Student: The target is the bacterial phosphocarrier protein HPr: MHKKTIMLNSDEGLHARPAAKFVQKANKYQSEIEIEFCGSRVNGKSIIGIMSLGAYPGENITIMANGVDEKKAVEDLINFLQSGYKEI

The starting antibody Fv, numbered sequentially along each chain, is: VH: EVQLLESGGGVVQPGGSLRLSCAASGFTSNFLGSNWVRQAPGRGLEWVSAINRSGTITYYADSVKGRFTISRDNSKNTLYLQMNSLRAEDTAVYYCAKRTGERVSRDNYEFVDYWGQGTLVTVSS VL: DIVMTQSPLSLPVTPGEPASISCRSSQSLLLEDIVTILDWYLQKPGQSPQLLIYLLSYRASGVPDRFSGSGSGTDFTLKISRVEAEDVGVYYCMQILQFPLTFGQGTRLEIK

Predicted structure:
């Protein structure tokens, strides 16, 4: 398992549009993906799960991946989130 | 049981002010966002304002911008709507509405909505 | 602003018959080819609105499976397979893709 904690620094955080983009990107990896925020864990490949977090700019989240591509998955998803949700 | 209770409605003259409150009771829960929605008599639903969970980001319908202020006090589980410079067209039942995301199973989630009973605001001369 | 347009605005139905309500958005509500950000609400007479369907097709907790939602990026349908007396009220579609959040005009379902 690989994990990293980051601060959301985009204008939109993880609500509807950024959440959908995150899920789309997360689904490209074989690893299981989870996000933790304020003690809640959600499946990072579930749109309802991600939207259920309620995470906004300036809040910290933890991305966790477990699988053959776990390091790449975490690195790529973090880069996506820190780039302001632009495609890398 | 989760319940939302609006209060603060009443009759006011044009140009007046009211402060609406929406208290959450019966649980401790992480609402995803909080909204005010209004309904003029005999009319449809109109979204008025929203605030994020931390209270740091707010949104307003154009019809109320500059006159209404949404806020929240998380220590009291209470949502507020300060309404200033009220107009006849602001006459409506005001609902607070909140949504939670609930885990149903390991990988399944659902949204649950909560709505208060509404509080009537009447703006008339 | 995203405009939501419902039809019909009034829908008299015989109990036991199917009913269908249309909603159209002025912009696509399909987000990233993943999810359609469209909700349906029912407001029964004298009551607050209640969520029926969220994200196009997911039934809210406690909503009977005779209710279903479907659609495309701009054209949406709520279906009731067999209308019951308790289904009377005003149905609203709503988009939550972007602010300001917007409702359709409402469709009043009545038993004739």
């Amino acid at each position: 398992m690989h994990k990293k904690t980051i601060m959301l620094n985009s204008d939109e955080g993880l609500h509807a549009r950024p959440a959908a983009k995150f899920v789309q990107k997360a689904n490209k990896y074989q690893s299981e993906i989870e996000i933790e925020f304020c003690g809640s864990r959600v499946n990072g490949k579930s749109i309802i799960g991600i939207m259920s977090l309620g995470a906004y700019p300036g809040e910290n989240i933890t991305i966790m991946a477990n699988g053959v591509d776990e390091k790449k998955a975490v690195e790529d998803l973090i880069n996506f989130l820190q780039s302001g949700y632009k495609e890398i | 049981e989760v319940q939302l209770l609006e209060s603060g409605g009443g009759v006011v003259q044009p140009g007046g002010s009211l402060r609406l409150s929406c208290a959450a009771s019966g649980f401790t829960s992480n609402f995803l966002g909080s909204n005010w929605v209004r309904q003029a008599p005999g009319r449809g639903l109109e979204w008025v304002s929203a605030i994020n969970r931390s209270g740091t980001i707010t949104y307003y319908a154009d019809s109320v911008k500059g006159r209404f202020t949404i806020s929240r006090d998380n220590s009291k589980n209470t949502l507020y709507l300060q309404m200033n410079s009220l107009r006849a067209e602001d006459t409506a039942v005001y609902y607070c509405a909140k949504r939670t995301g609930e885990r149903v199973s390991r990988d399944n989630y659902e949204f649950v909505d909560y709505w208060g009973q509404g509080t009537l605001v009447t703006v008339s001369s | 602003d995203i405009v939501m347009t419902q039809s019909p605005l009034s829908l008299p139905v015989t109990p036991g018959e199917p009913a269908s309500i249309s909603c159209r958005s002025s912009q696509s509500l399909l987000l990233e080819d993943i999810v359609t950000i469209l909700d349906w609400y029912l407001q029964k007479p004298g009551q607050s609105p209640q969520l029926l369907i969220y994200l196009l097709s997911y039934r809210a907790s406690g909503v009977p499976d005779r209710f279903s939602g479907s659609g495309s990026g701009t054209d949406f349908t709520l279906k009731i397979s067999r209308v019951e007396a308790e289904d009377v009220g005003v149905y609203y579609c709503m988009q939550i893709l972007q602010f300001p959040l917007t409702f359709g005009q409402g469709t009043r379902l009545e038993i004739k």

Tutor: Every structure and outcome here comes from computational prediction, with nothing measured at the bench.

Student: The first candidate is H:L32V, in heavy-chain loop CDR-H1, where leucine rests against HPr's S52. What happens?

Tutor: Predicted affinity holds steady. Valine still reaches S52, so the shorter side chain seems sufficient. The start remains the running best.

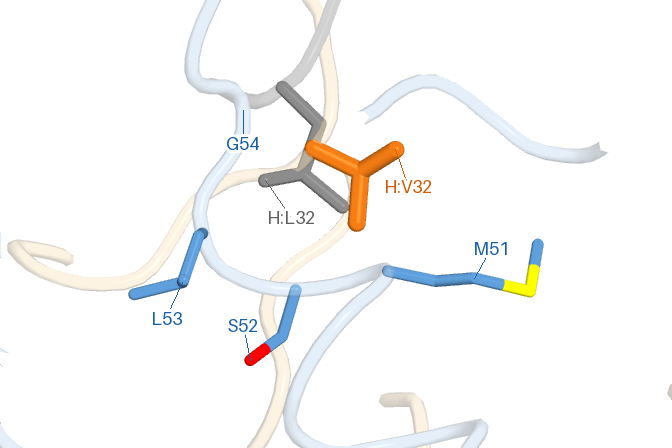
H:L32V near HPr's M51, S52, L53 and G54, with the old side chain gray, the new one orange and target residues blue. Each close-up shows one of several predicted models, with close polar atoms joined by dashes; the description keeps to bonds found in a majority of the models.

Student: What about H:F111L/L:L31Y? The CDR-H3 phenylalanine contacts HPr's I48 and M51; the light-chain leucine, in CDR-L1, meets A16, R17 and A20.

Tutor: Computed binding drops sharply, and the pair is discarded. The complex cannot be placed reliably, leaving no contacts to explain the loss or apportion blame.

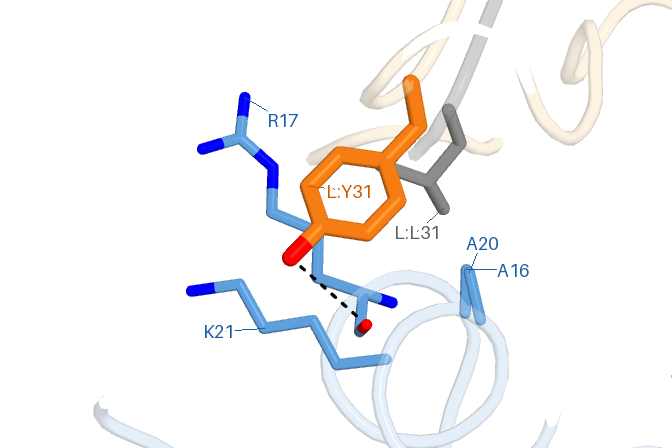
L:L31Y beside HPr's A16, R17, A20 and K21.

Student: And H:R103K/H:Y109V, in CDR-H3? Arginine hydrogen-bonds to the backbone of HPr's R41. Tyrosine bonds to N43's backbone and covers V42, N43, S46, I48 and G49.

Tutor: Predicted affinity hardly moves, so neither is kept. Lysine preserves the R41 bond, while valine retains only I48 and G49. The contacts don't explain why that costs so little.

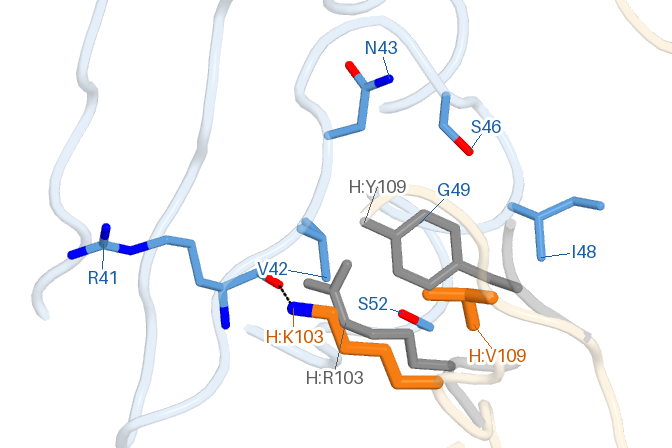
H:R103K/H:Y109V with HPr's R41, V42, N43, S46, I48, G49 and S52.

Student: L:Y58N replaces a CDR-L2 tyrosine lying against HPr's I48. Does that matter?

Tutor: Computed binding stays level, and the start stands. Asparagine only grazes I48, while H:L32 picks up HPr's M51. The ring seems dispensable.

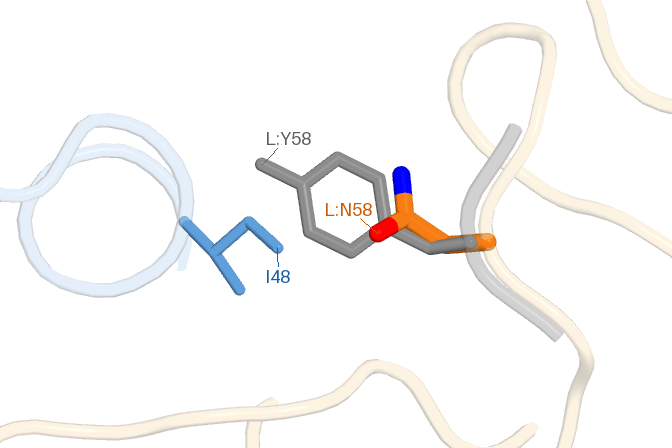
L:Y58N next to HPr's I48.

Student: Next is L:E32A/L:I37F, in CDR-L1. Glutamate touches HPr's A20 and K21 and hydrogen-bonds through its backbone to Q24; isoleucine has no stable contact.

Tutor: Predicted affinity rises, making this the running best. Alanine keeps the backbone bond and touches A20 and Q24, while phenylalanine reaches A16, A20 and M51. H:D107 gains a bond to HPr's N43, and L:L97 and L:Q98 engage R17, though L:L31 loses A16 and L:Y58 loses I48. The ring may fill a hydrophobic gap between helices, but neither mutation is tested alone.

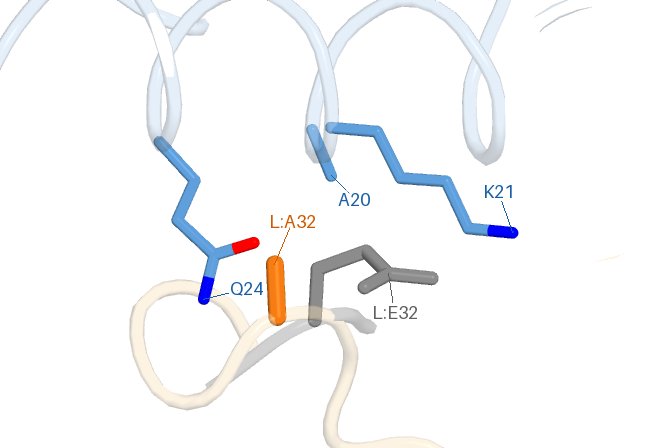
L:E32A with HPr's A20, K21 and Q24.

Student: From there, how does H:F111L/L:A32G fare? Phenylalanine sits on HPr's I48 and M51, and alanine on A20 and Q24.

Tutor: The pair is predicted to impair binding and is dropped. Leucine holds only I48; glycine keeps just the backbone bond to Q24. Either loss of nonpolar contact could be responsible.

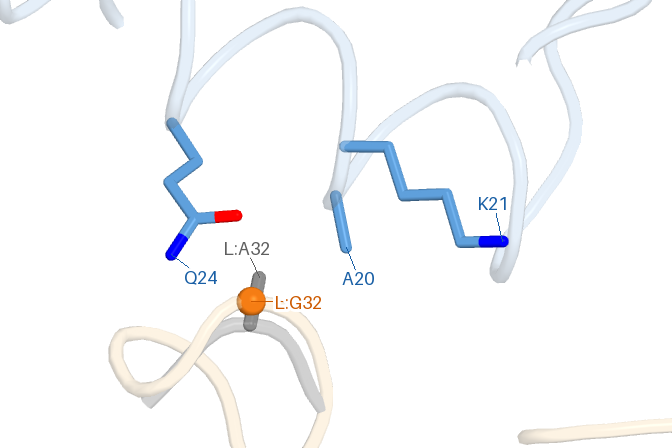
L:A32G with HPr's A20, K21 and Q24.

Student: Consider H:L32Y/L:A32E/L:F37L/L:L97V. In order, the old residues touch HPr's S52; A20 and Q24; A16, A20 and M51; and R17.

Tutor: Computed binding is much the same, so the running best stays. Tyrosine adds M51 and glutamate adds K21, but leucine keeps only A16, valine merely brushes A16 and R17, and L:Q98 loses its R17 bond. Gains and losses may cancel.

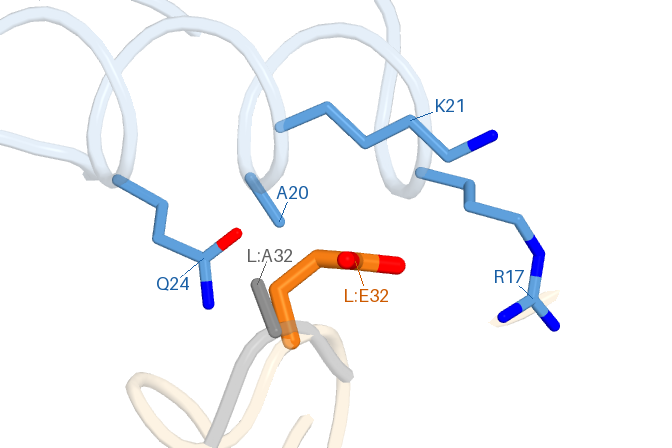
L:A32E with HPr's R17, A20, K21 and Q24.

Student: What does H:T56N do? This CDR-H2 threonine has no lasting contact with HPr.

Tutor: It leaves predicted affinity about where it was and is not kept. Asparagine just skims HPr's P57, probably too peripherally to matter.

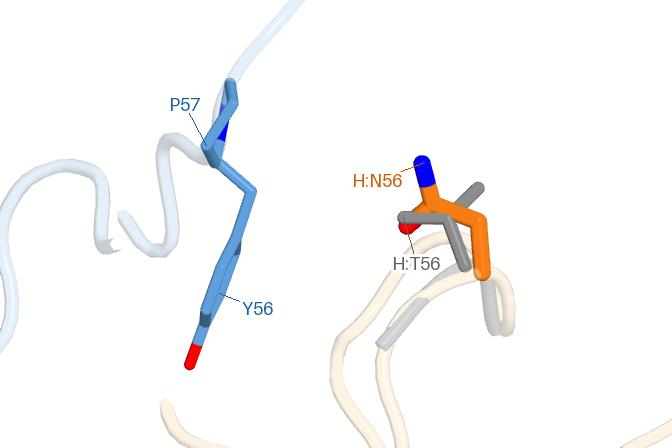
H:T56N near HPr's Y56 and P57.

Student: And H:G33L, at a CDR-H1 glycine that also lacks steady contact?

Tutor: Computed binding goes up, and this becomes the running best. Leucine lies against HPr's Y56, plausibly giving that aromatic ring a nonpolar partner where glycine offered no side chain.

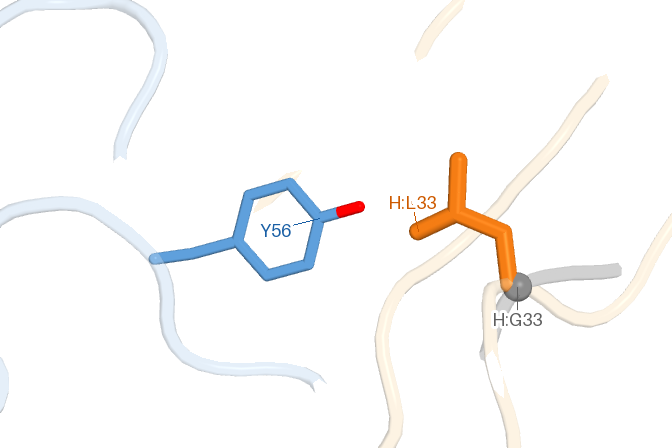
H:G33L beside HPr's Y56.

Student: What if H:F111R replaces the ring contacting HPr's I48 and M51?

Tutor: Predicted affinity falls steeply, so phenylalanine stays. Arginine loses M51 and scarcely reaches I48. A charged group likely suits this greasy patch poorly.

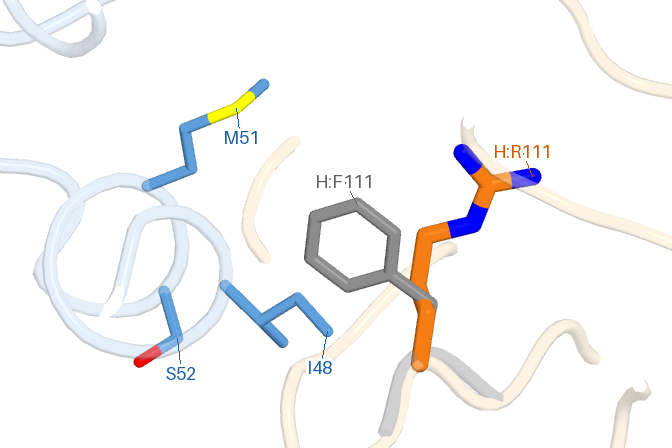
H:F111R with HPr's I48, M51 and S52.

Student: How about H:D107H/L:L97W? The CDR-H3 aspartate bonds through its backbone to HPr's N43, and the CDR-L3 leucine leans on R17.

Tutor: Computed binding goes down a long way, and both are discarded. Histidine keeps the N43 bond, and tryptophan adds a backbone bond to R17. However, H:R106 loses a salt bridge to HPr's E32, and L:A32 loses A20 and its Q24 bond. The larger rings may shift the fit, though their effects cannot be separated.

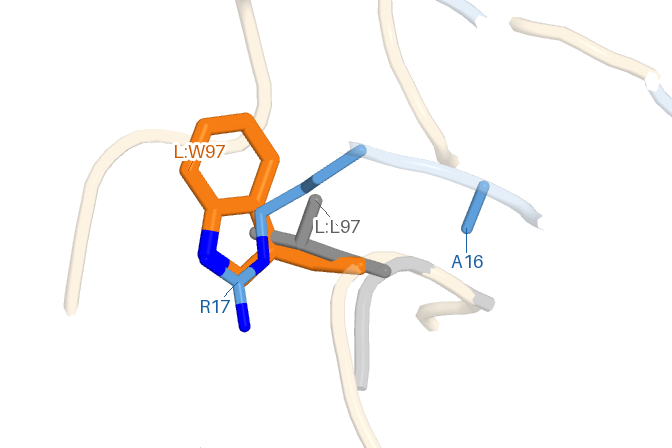
L:L97W beside HPr's A16 and R17.

Student: And H:F111L alone, again at the contact with HPr's I48 and M51?

Tutor: It is predicted to impair binding severely and is set aside. Leucine touches I48 and S52 but misses M51, and H:D107 loses its N43 bond. Light-chain contacts gained with I48 and M51 don't compensate. Since both arginine and leucine fare badly, the ring's size and shape probably matter as well as its hydrophobicity.

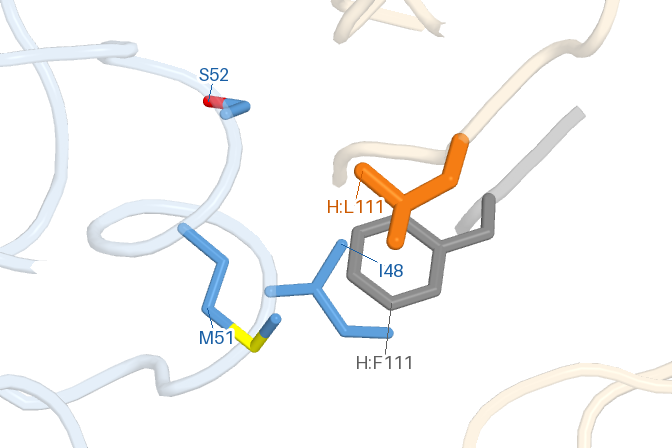
H:F111L with HPr's I48, M51 and S52.

Student: L:V35M changes a CDR-L1 valine now resting on HPr's A20. What follows?

Tutor: Predicted affinity falls, so valine remains. Methionine meets I47 instead, as do L:I34 and L:F37, while L:Y54 loses I48. The longer side chain may nudge the loop out of position.

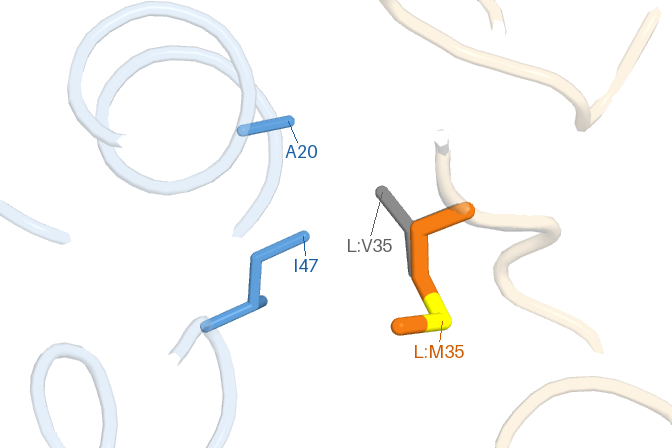
L:V35M with HPr's A20 and I47.

Student: Then H:L32V/H:N52S/H:I57S/L:L31V? At present H:L32 touches HPr's M51, the CDR-H2 residues H:N52 and H:I57 touch Y56, and L:L31 touches R17 and A20.

Tutor: Together they are predicted to improve binding, giving a new running best. H:V32 meets S52, both serines keep Y56, and L:V31 adds K21. H:R53 now bonds to the backbone of HPr's L53 and H:Y59 contacts Y56, although H:L33 loses Y56 and L:I34 loses A20. Smaller side chains may let neighbors settle closer. No single mutation earns the credit; H:L32V alone was neutral earlier.

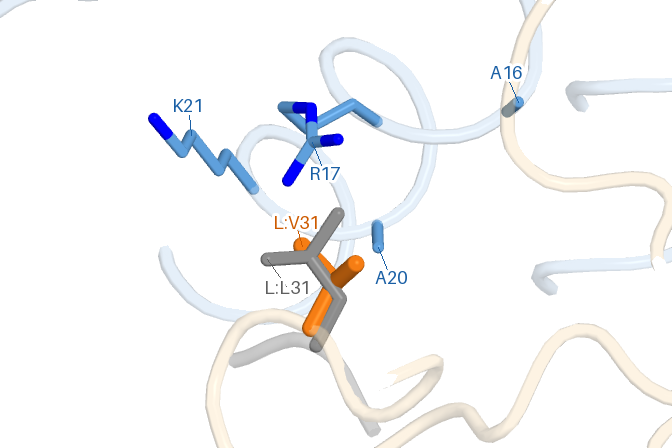
L:L31V with HPr's A16, R17, A20 and K21.

Student: What of H:V112S, at a CDR-H3 valine with no persistent target contact?

Tutor: Computed binding is essentially unchanged, and it is not kept. Serine also stays clear of HPr, which may explain the indifference. H:L33 regains HPr's Y56, while L:Q98 loses its R17 bond.

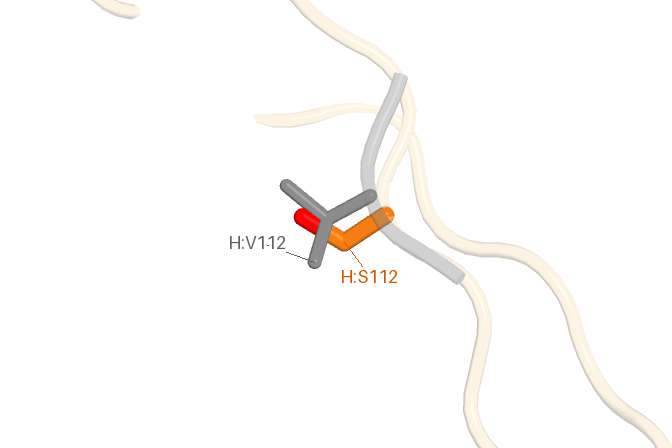
H:V112S, with no target residue close enough to draw.

Student: And H:E110D/L:F99Y? The CDR-H3 glutamate grazes HPr's I48, and the CDR-L3 phenylalanine grazes H15.

Tutor: Predicted affinity shows no real shift, so the running best stands. Aspartate still brushes I48, and tyrosine brushes Y56 instead. Both are conservative swaps at apparently marginal contacts.

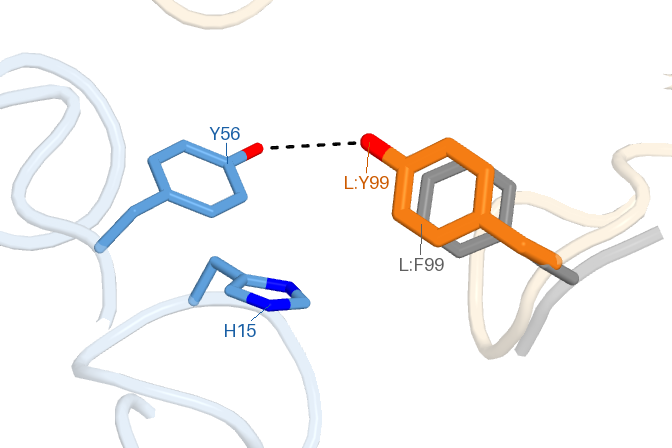
L:F99Y near HPr's H15 and Y56.

Student: Which design comes out best overall?

Tutor: The one carrying H:L32V/H:G33L/H:N52S/H:I57S/L:L31V/L:E32A/L:I37F. Its predicted affinity is far above the start's, and its interface is modelled with confidence.

Its sequence is: VH: EVQLLESGGGVVQPGGSLRLSCAASGFTSNFVLSNWVRQAPGRGLEWVSAISRSGTSTYYADSVKGRFTISRDNSKNTLYLQMNSLRAEDTAVYYCAKRTGERVSRDNYEFVDYWGQGTLVTVSS VL: DIVMTQSPLSLPVTPGEPASISCRSSQSLLVADIVTFLDWYLQKPGQSPQLLIYLLSYRASGVPDRFSGSGSGTDFTLKISRVEAEDVGVYYCMQILQFPLTFGQGTRLEIK

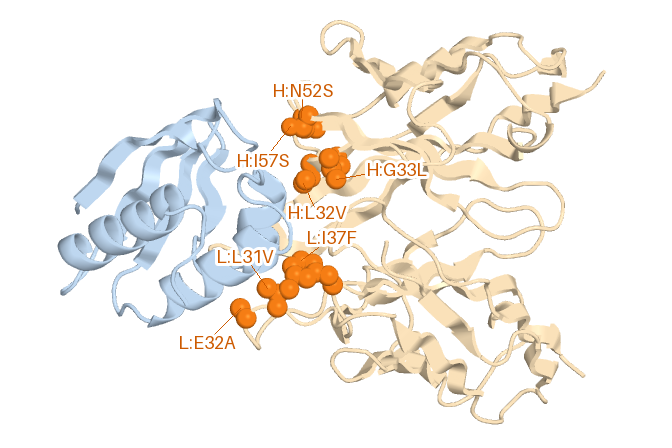
The whole final complex, with HPr pale blue, the antibody pale orange and side chains that differ from the start as orange spheres.

Student: So what does HPr want from a binder?

Tutor: Most clearly, the predictions favor phenylalanine at H:111, covering HPr's hydrophobic I48 and M51. Along the helix carrying A16 to Q24, they favor compact nonpolar L:V31, L:A32 and L:V35, with a backbone bond to Q24 and L:F37 reaching across to M51. Around HPr's Y56, they favor serines at H:52 and H:57 beside H:Y59. H:L33 helped on arrival, though its contact comes and goes. Apart from H:L33 and H:F111, and H:V32 and L:V35 tested singly, the evidence for these choices comes from combinations.

Hydrogen bonds to HPr's R17, R41, N43 and L53 complete the modelled interface, though some can be lost cheaply. The predictions disfavor leucine or arginine at H:111, methionine at L:35 and, less certainly, the combinations placing bulky aromatics at L:31 or L:97, beside HPr's R17.